Substitutions in a minibinder against a methyltransferase domain

The target was a methyltransferase domain-containing protein, of which this sequence may be a single domain: MSFEDIIEDIFSQRAKKISGHDPWRYGEILAKKTDEIEFNWLVNNLEINQNTTVVDVGCGSGRHVMYMANLTDVKEIIGCDFIEKYINFLNESIESRKLQNARGVVGKATNFAEKINIKEVDIVTAIGVIQYLTSEKEFKEFVNNCSKIIKMGGSLVLKHPLSTSESYVLDYERVEMETRYVAKYYNLSDIMDFLRDDFELMSIERTFTEENLGKDIEDVERDFRARQMWIHLIKK

The site lay in its C-terminal portion. It took in a strand running from Glu200 to Arg206, nearby Met229, helical residues including Leu188, Met192 and Arg196, and loops carrying Leu162 to Ser165, Ala226 and Arg227.

The binder began as a 76-residue helical design with no reliably predicted placement on the target: SIFKELKKESKNDEDLLEKLKEAKEELIKLLSEKEGIDPEKLYEQIPIDPSIFKKSKGKKLRDEYFIVSLSIKVFN

Predicted complex (target, then binder):
């Protein structure tokens, strides 16, 4: 069984626990705070206005999609995730709030360009996604999808738990979630090897700091949030 | 950030790399002088491991050191 198959099964098992108010995070207070920190970074560092189209790859049940649709003038925000149950929840939320500029689409990070069927988008975000693209083939497919649809001068924004040395694979039992965790934590050099032909690195920033999150990240060897970096790239 | 500013000032990737190396030296000096961190540890440590800053008060200096150190690796 490939890591791709294992990872898909892991997320399918988590989807069985979805609820109406914070299904993908079990309603954790910290999860809401981190979502707000992430959204604030996006609006403070990207140009999002009535002329801007955004695609959020790996959107889950659509927290960032809903924030962007409700709190900005974005022309269109499209969430993409391979879990149909999450997209159904997102589209129900969009419909119940009568949002005209948002939609959810079922698709993978490796084929989302075909599924969303639009071109010349201004921004693609992949927040906590590329660690699940564990093979070269999958990562290259993701990059190709981004390259096809992002306009020249448009943004690709990644959030990733970077390795400080060599890129490495994690495979262990996650006790709290009662499920297996499989991911690859890339170093920046390996990420840029995939991206530099089509994209130029604009900035790198820590996503969570002691200032915005508090003391919870002081023990960074074991704190997943402390490793998180924004990587902002511009399509050539 | 320091990376963003140096990128604006740089003519090409070679120029950017040189500026990043100079910035790293300055950051190591500041962290040693102002935070009391052994500069040899800053040359030996991978920039994302914040345990070397357990007693550091210079949060902005730590973050810039990490970002600059990571950025240099892109060119190698």

All structures and outcomes here were computed, not measured. Each trial altered the best design so far, called the baseline, and was compared with it. Substitutions always refer to the binder.

Trial 1. Asp49→Asn removed a negative charge from a loop, where no contacts could yet be assigned. With this change, recognition of the target was predicted to deteriorate. The variant also lacked a dependable pose, so contacts offered no explanation. The starting design remained the baseline.

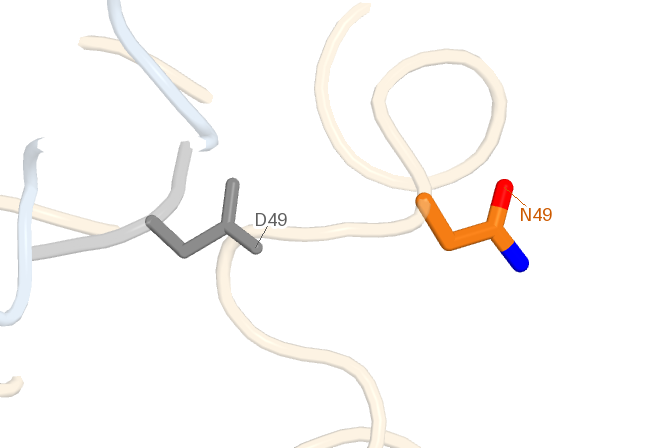
Asp49→Asn, with no target residue near enough to draw; close-ups show the old side chain in gray, the new one in orange and target residues in blue. Only one of the repeated predictions is pictured each time, with dashes for its possible hydrogen bonds; the text follows the consensus of the predictions, so the two can differ.

Trial 2. Ile48→Gly/Leu70→Gln replaced hydrophobic residues in a loop and in helix 5, neither with known contacts. Once both were introduced, the modelled interaction strengthened, and the pair entered the baseline. Gln70 hydrogen-bonded to the backbone of target Thr164 and packed against Leu188, while Gly48 grazed Tyr168. An amide can pair with exposed backbone as leucine cannot, which may have helped locate the binder, although neither substitution was tested alone.

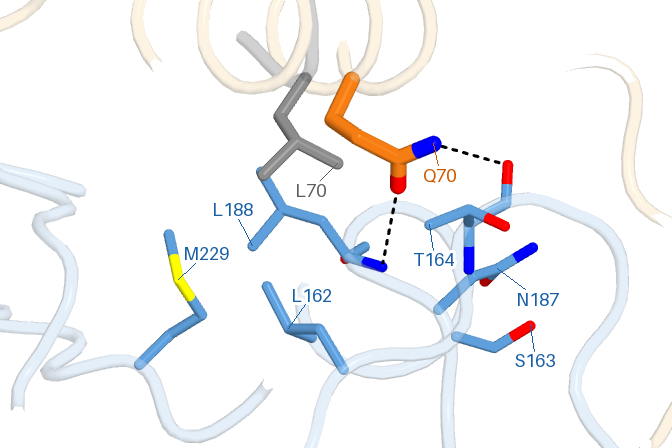
Leu70→Gln beside target Ser163, Thr164 and Leu188.

Trial 3. Pro50→Glu changed a helix 4 residue that had only brushed target Arg227. Predicted binding was judged better than the baseline's, and Glu50 was kept. It lay against Arg227 and formed a salt bridge with it. The gain plausibly came from offering that arginine a flexible, oppositely charged partner.

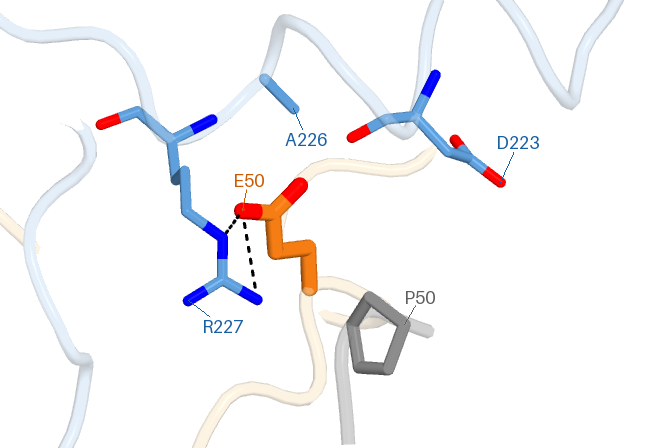
Pro50→Glu, superimposed, near target Asp223, Ala226 and Arg227.

Trial 4. Glu50→Arg/Lys59→Thr reversed the charge facing target Arg227 and replaced a helix 5 lysine that had no steady contact. This variant was predicted to bind less tightly and was dropped. Arg50 merely skimmed Thr164 and Arg227, Thr59 found no partner, and binder Phe53 lost its packing on Ala226 and Met229. Setting two arginines side by side was a likely cost, though Thr59 may have contributed.

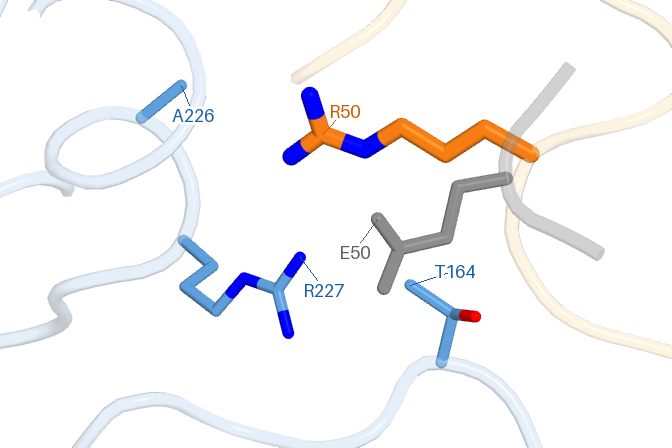
Glu50→Arg, superimposed, near target Thr164, Ala226 and Arg227.

Trial 5. Phe75→Tyr added a hydroxyl near the end of helix 5, where the phenylalanine had no lasting target contact. The model expected binding to rise, and Tyr75 joined the baseline. The new ring touched target Leu201 only lightly, and binder Phe53 stopped packing on Met229. These contacts did not account for the gain.

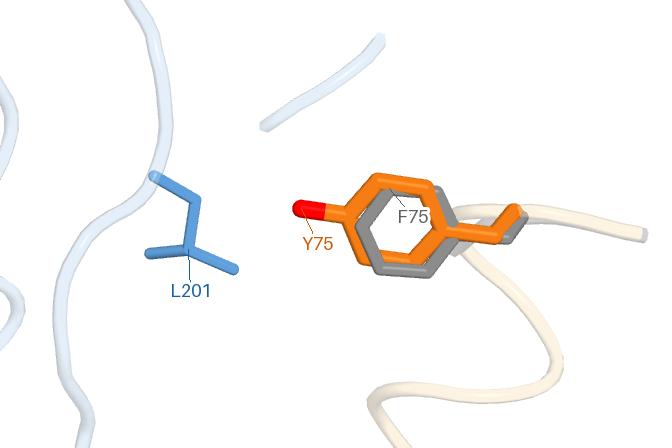
Phe75→Tyr beside target Leu201.

Trial 6. Lys7→Ile/Lys73→Arg altered two lysines. Lys7, in helix 1, had packed on target Glu200 and Met202 and formed a salt bridge with Glu200, while Lys73, in helix 5, had grazed Ser189. Recognition was predicted to deteriorate sharply, so neither was kept. Ile7 barely reached Leu201 and Met202, whereas Arg73 gained a hydrogen bond to the Ser165 backbone and a salt bridge with Glu166. Losing the charge pair at Glu200 may have outweighed these gains, but the two effects could not be separated.

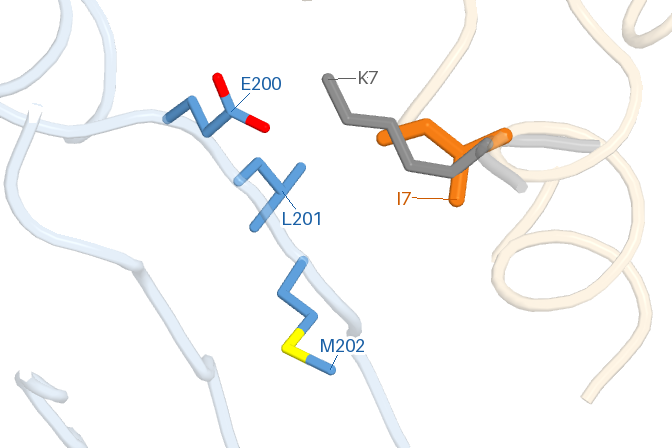
Lys7→Ile beside target Glu200, Leu201 and Met202.

Trial 7. Lys41→Glu reversed a charge in helix 3, at a position without steady target contact. The modelled interaction weakened greatly, and the baseline stood. The binder could no longer be placed with confidence. No direct contact explained this, although an effect on the binder's own fold or overall charge was possible.

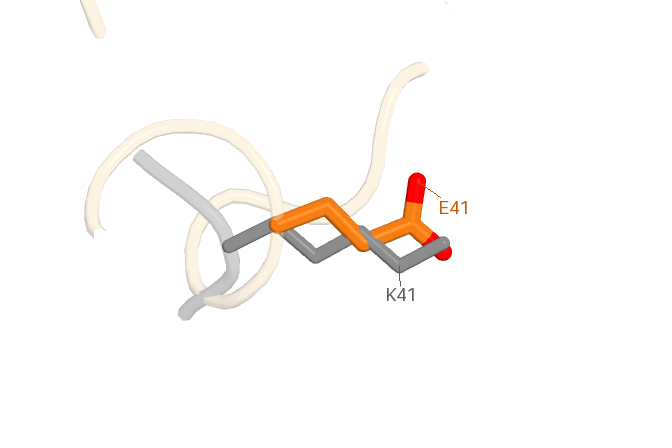
Lys41→Glu, with no target residue near enough to draw.

Trial 8. Gly58→Thr added a side chain to a loop residue that had brushed target Arg206. Predicted binding was judged about equivalent, and Gly58 stayed. Thr58 made no persistent contact, and the bridge from binder Glu50 to Arg227 disappeared. That bridge therefore seemed dispensable in this variant, a caution against explaining trial 3 by a single contact.

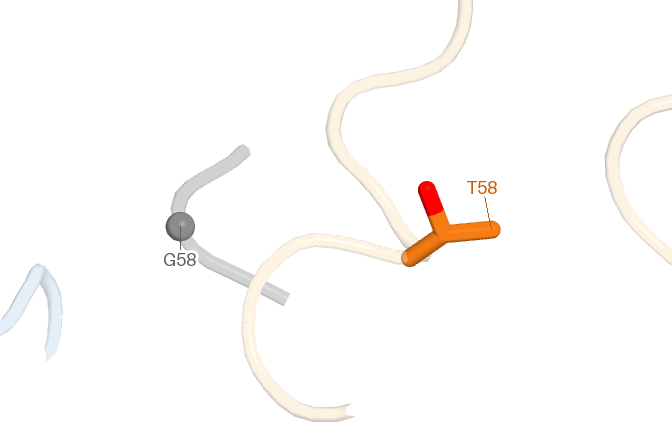
Gly58→Thr, superimposed, with no target residue near enough to draw.

Trial 9. Ile67→Leu/Ser71→Pro changed two helix 5 residues. Ile67 had packed on target Ile204, and Ser71 had lightly touched Leu188 and Ile204. The variant was predicted to bind far less tightly and was discarded. It had no reliable pose. Proline lacks the backbone NH that a helix needs, making it a natural suspect, but the altered shape at position 67 could also have mattered.

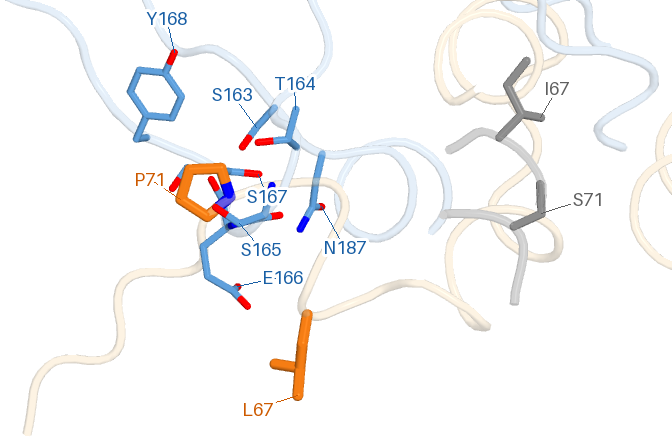
Ile67→Leu/Ser71→Pro, superimposed, with target Ser163 to Tyr168 and Asn187.

Trial 10. Phe66→Leu shrank a helix 5 side chain that had rested on target Leu162, Thr164 and Met229. The model expected binding to hold roughly level, and Phe66 was retained. Leu66 only grazed Thr164, but new hydrogen bonds ran from binder Ser1, Lys7 and Gln70 to the backbones of Ile204, Leu201 and Ser163, respectively. These may have offset the lost packing.

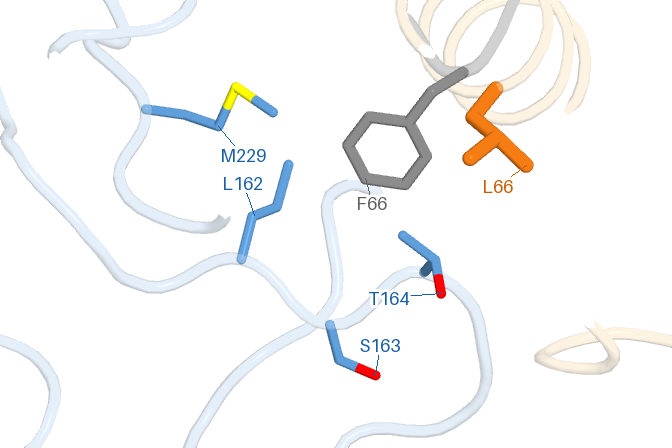
Phe66→Leu beside target Leu162, Thr164 and Met229.

Trial 11. Lys57→Arg/Val74→Lys changed a loop residue that had skimmed target Glu210 and a valine in helix 5. Val74 had packed on Leu188 and Met192, with its backbone hydrogen-bonded to Arg196. Recognition was predicted to deteriorate severely, and the baseline was unchanged. No trustworthy pose remained. Placing lysine on a hydrophobic patch beside an arginine seemed the likelier cause, although Arg57 was not tested separately.

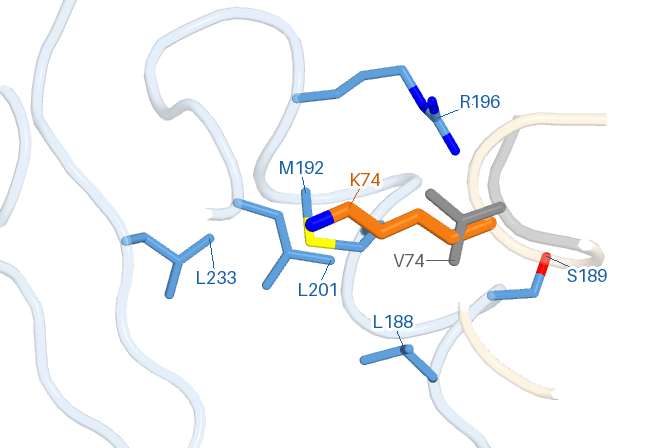
Val74→Lys, superimposed, near target Leu188, Met192 and Arg196.

Trial 12. Val74→Leu put a larger hydrophobic residue at the same spot, facing target Leu188, Met192 and Arg196. The modelled interaction weakened, so valine stayed. Leu74 still packed on Leu188 and Met192, but the backbone hydrogen bond to Arg196 was absent. The longer side chain may have held the helix end too far away, suggesting that size mattered as well as hydrophobicity.

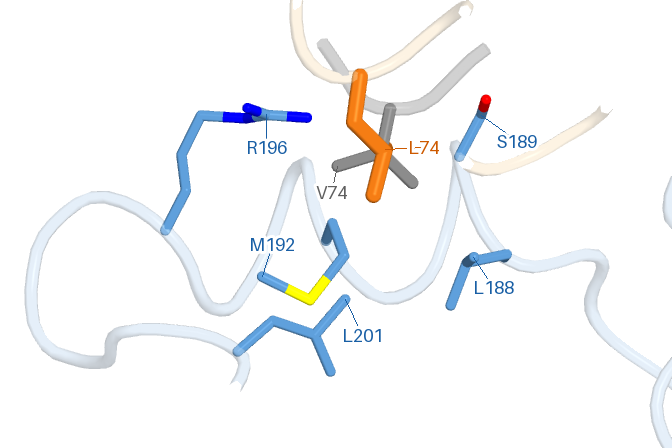
Val74→Leu beside target Leu188, Met192 and Arg196.

Trial 13. Lys7→Arg/Asp63→Tyr altered two salt-bridging residues. Lys7 had paired with target Glu200, and Asp63, in helix 5, had lain against Arg206 and paired with it. Predicted binding was judged far worse, and both were set aside. The binder lost its defined placement. Arginine preserved the charge at position 7, whereas tyrosine swapped a small acid for a bulky ring, so position 63 was the more suspicious. Still, both variants that replaced Lys7 had fared badly.

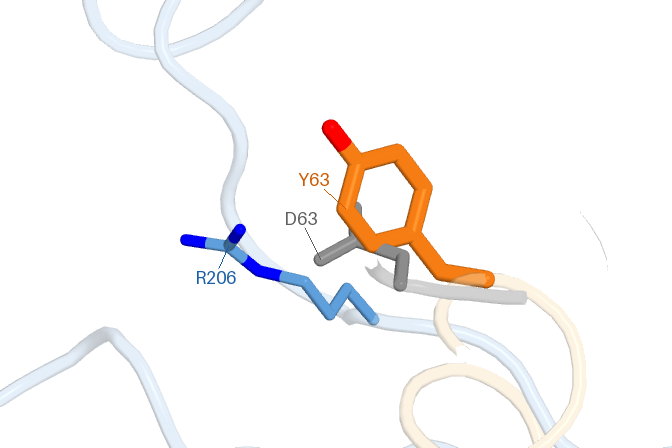
Asp63→Tyr, superimposed, beside target Arg206.

Trial 14. Pro47→Leu/Lys73→Ile made hydrophobic replacements of a loop proline that had grazed target Ser165 and the lysine that had grazed Ser189. The variant was predicted to bind much less tightly and was not kept. Its position on the target became uncertain. Such faint original contacts explained little, though the proline may have helped shape its loop.

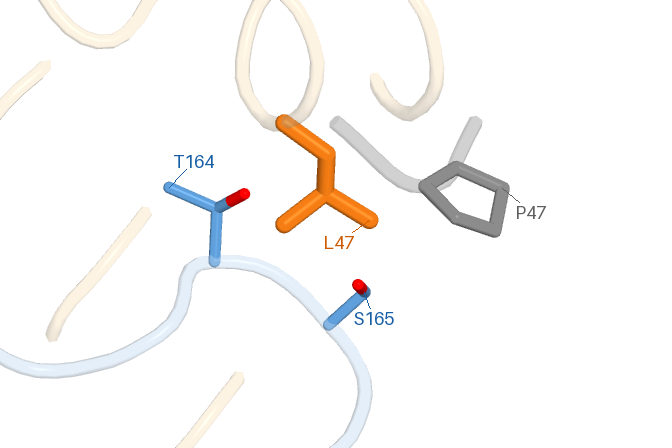
Pro47→Leu, superimposed, near target Thr164 and Ser165.

Trial 15. Ile67→Arg put a long, charged side chain where isoleucine had packed on target Ile204. The model expected binding to fall steeply, and Ile67 remained. No convincing pose was found. This hydrophobic spot, with Arg206 nearby, probably could not accommodate arginine's size and positive charge.

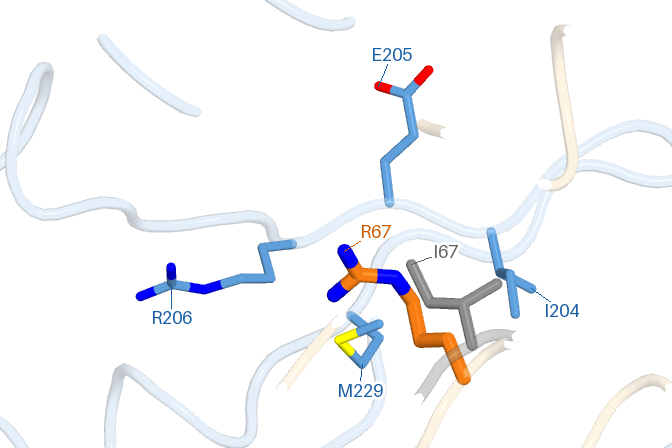
Ile67→Arg near target Ile204, Arg206 and Met229.

Trial 16. Asp13→Glu/Phe53→Tyr lengthened an acid in helix 2 and added a hydroxyl in helix 4. Neither original residue had a steady target contact in the baseline. Recognition was predicted to improve greatly, and both were carried forward. Glu13 formed a salt bridge with target Arg196, while Tyr53 packed on Arg206 and hydrogen-bonded to it. Binder Glu50 also gained a bridge to Arg206 and packing on Ala226, and Lys59 settled against Glu210. Each substitution apparently supplied the reach or polar group needed to engage an arginine, but their shares of the gain were unknown.

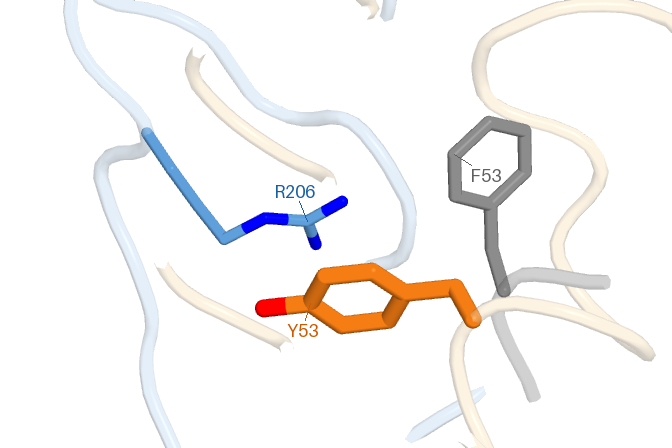
Phe53→Tyr beside target Arg206.

Trial 17. Ile67→His placed a polar ring at the position that packed on target Ile204. The modelled interaction weakened greatly, and the baseline was retained. His67 packed on Ile204 and Met229, but the binder shifted, breaking the packing of its Phe3 on Ile204, Tyr53 on Arg206 and Phe66 on Leu162. As with arginine, a larger, more polar residue seemed to fit poorly here.

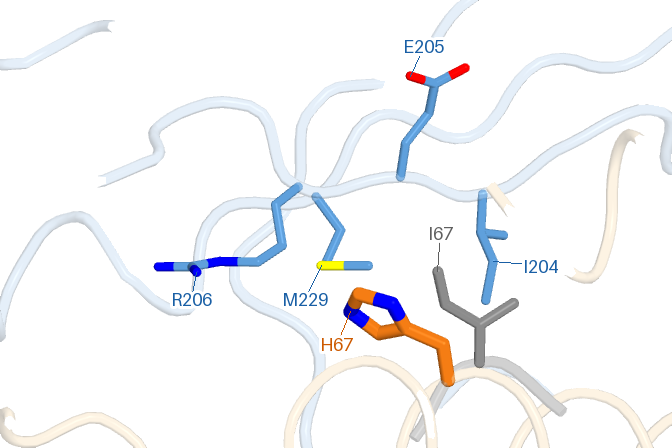
Ile67→His near target Ile204, Arg206 and Met229.

The best design overall came from trial 16 and carried Asp13→Glu/Ile48→Gly/Pro50→Glu/Phe53→Tyr/Leu70→Gln/Phe75→Tyr. It had a confidently modelled interface and far better predicted binding than the start: SIFKELKKESKNEEDLLEKLKEAKEELIKLLSEKEGIDPEKLYEQIPGDESIYKKSKGKKLRDEYFIVSQSIKVYN

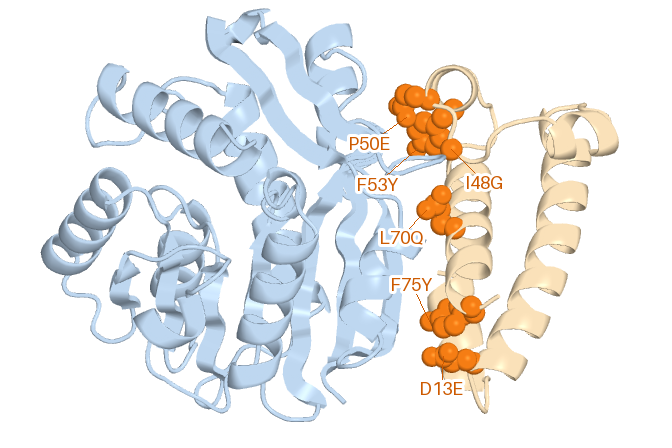
The final complex, with the target pale blue, the binder pale orange and side chains that differ from the start as orange spheres.

The predictions favored a closely fitted hydrophobic center, supplied largely by binder helix 5. Ile67 on target Ile204 and Val74 on Leu188 and Met192 were best left compact and branched. Phe66 covered Leu162, Thr164, Arg227 and Met229, though leucine was tolerated in an earlier baseline. Gln70 offered an amide to the target backbone, finally at Ser163 and Leu188, and Phe3 of helix 1 lay along Leu201 to Ile204.

Around that center, the predictions favored complementary charges and polar groups. Target Arg206 was met by binder Glu50, Asp63 and Tyr53, Arg227 by Glu50, and Arg196 by Glu13. Binder Lys7, Lys54 and Lys59 paired with target Glu200, Asp223 and Glu210, respectively, although not every pair was tested. The predictions argued against larger or polar residues at binder positions 67 and 74, and against glutamate at 41 despite its lack of steady contact. Less certainly, because these came from paired substitutions, they disfavored a positive charge at 50, proline within helix 5, and replacing Lys7 or Asp63.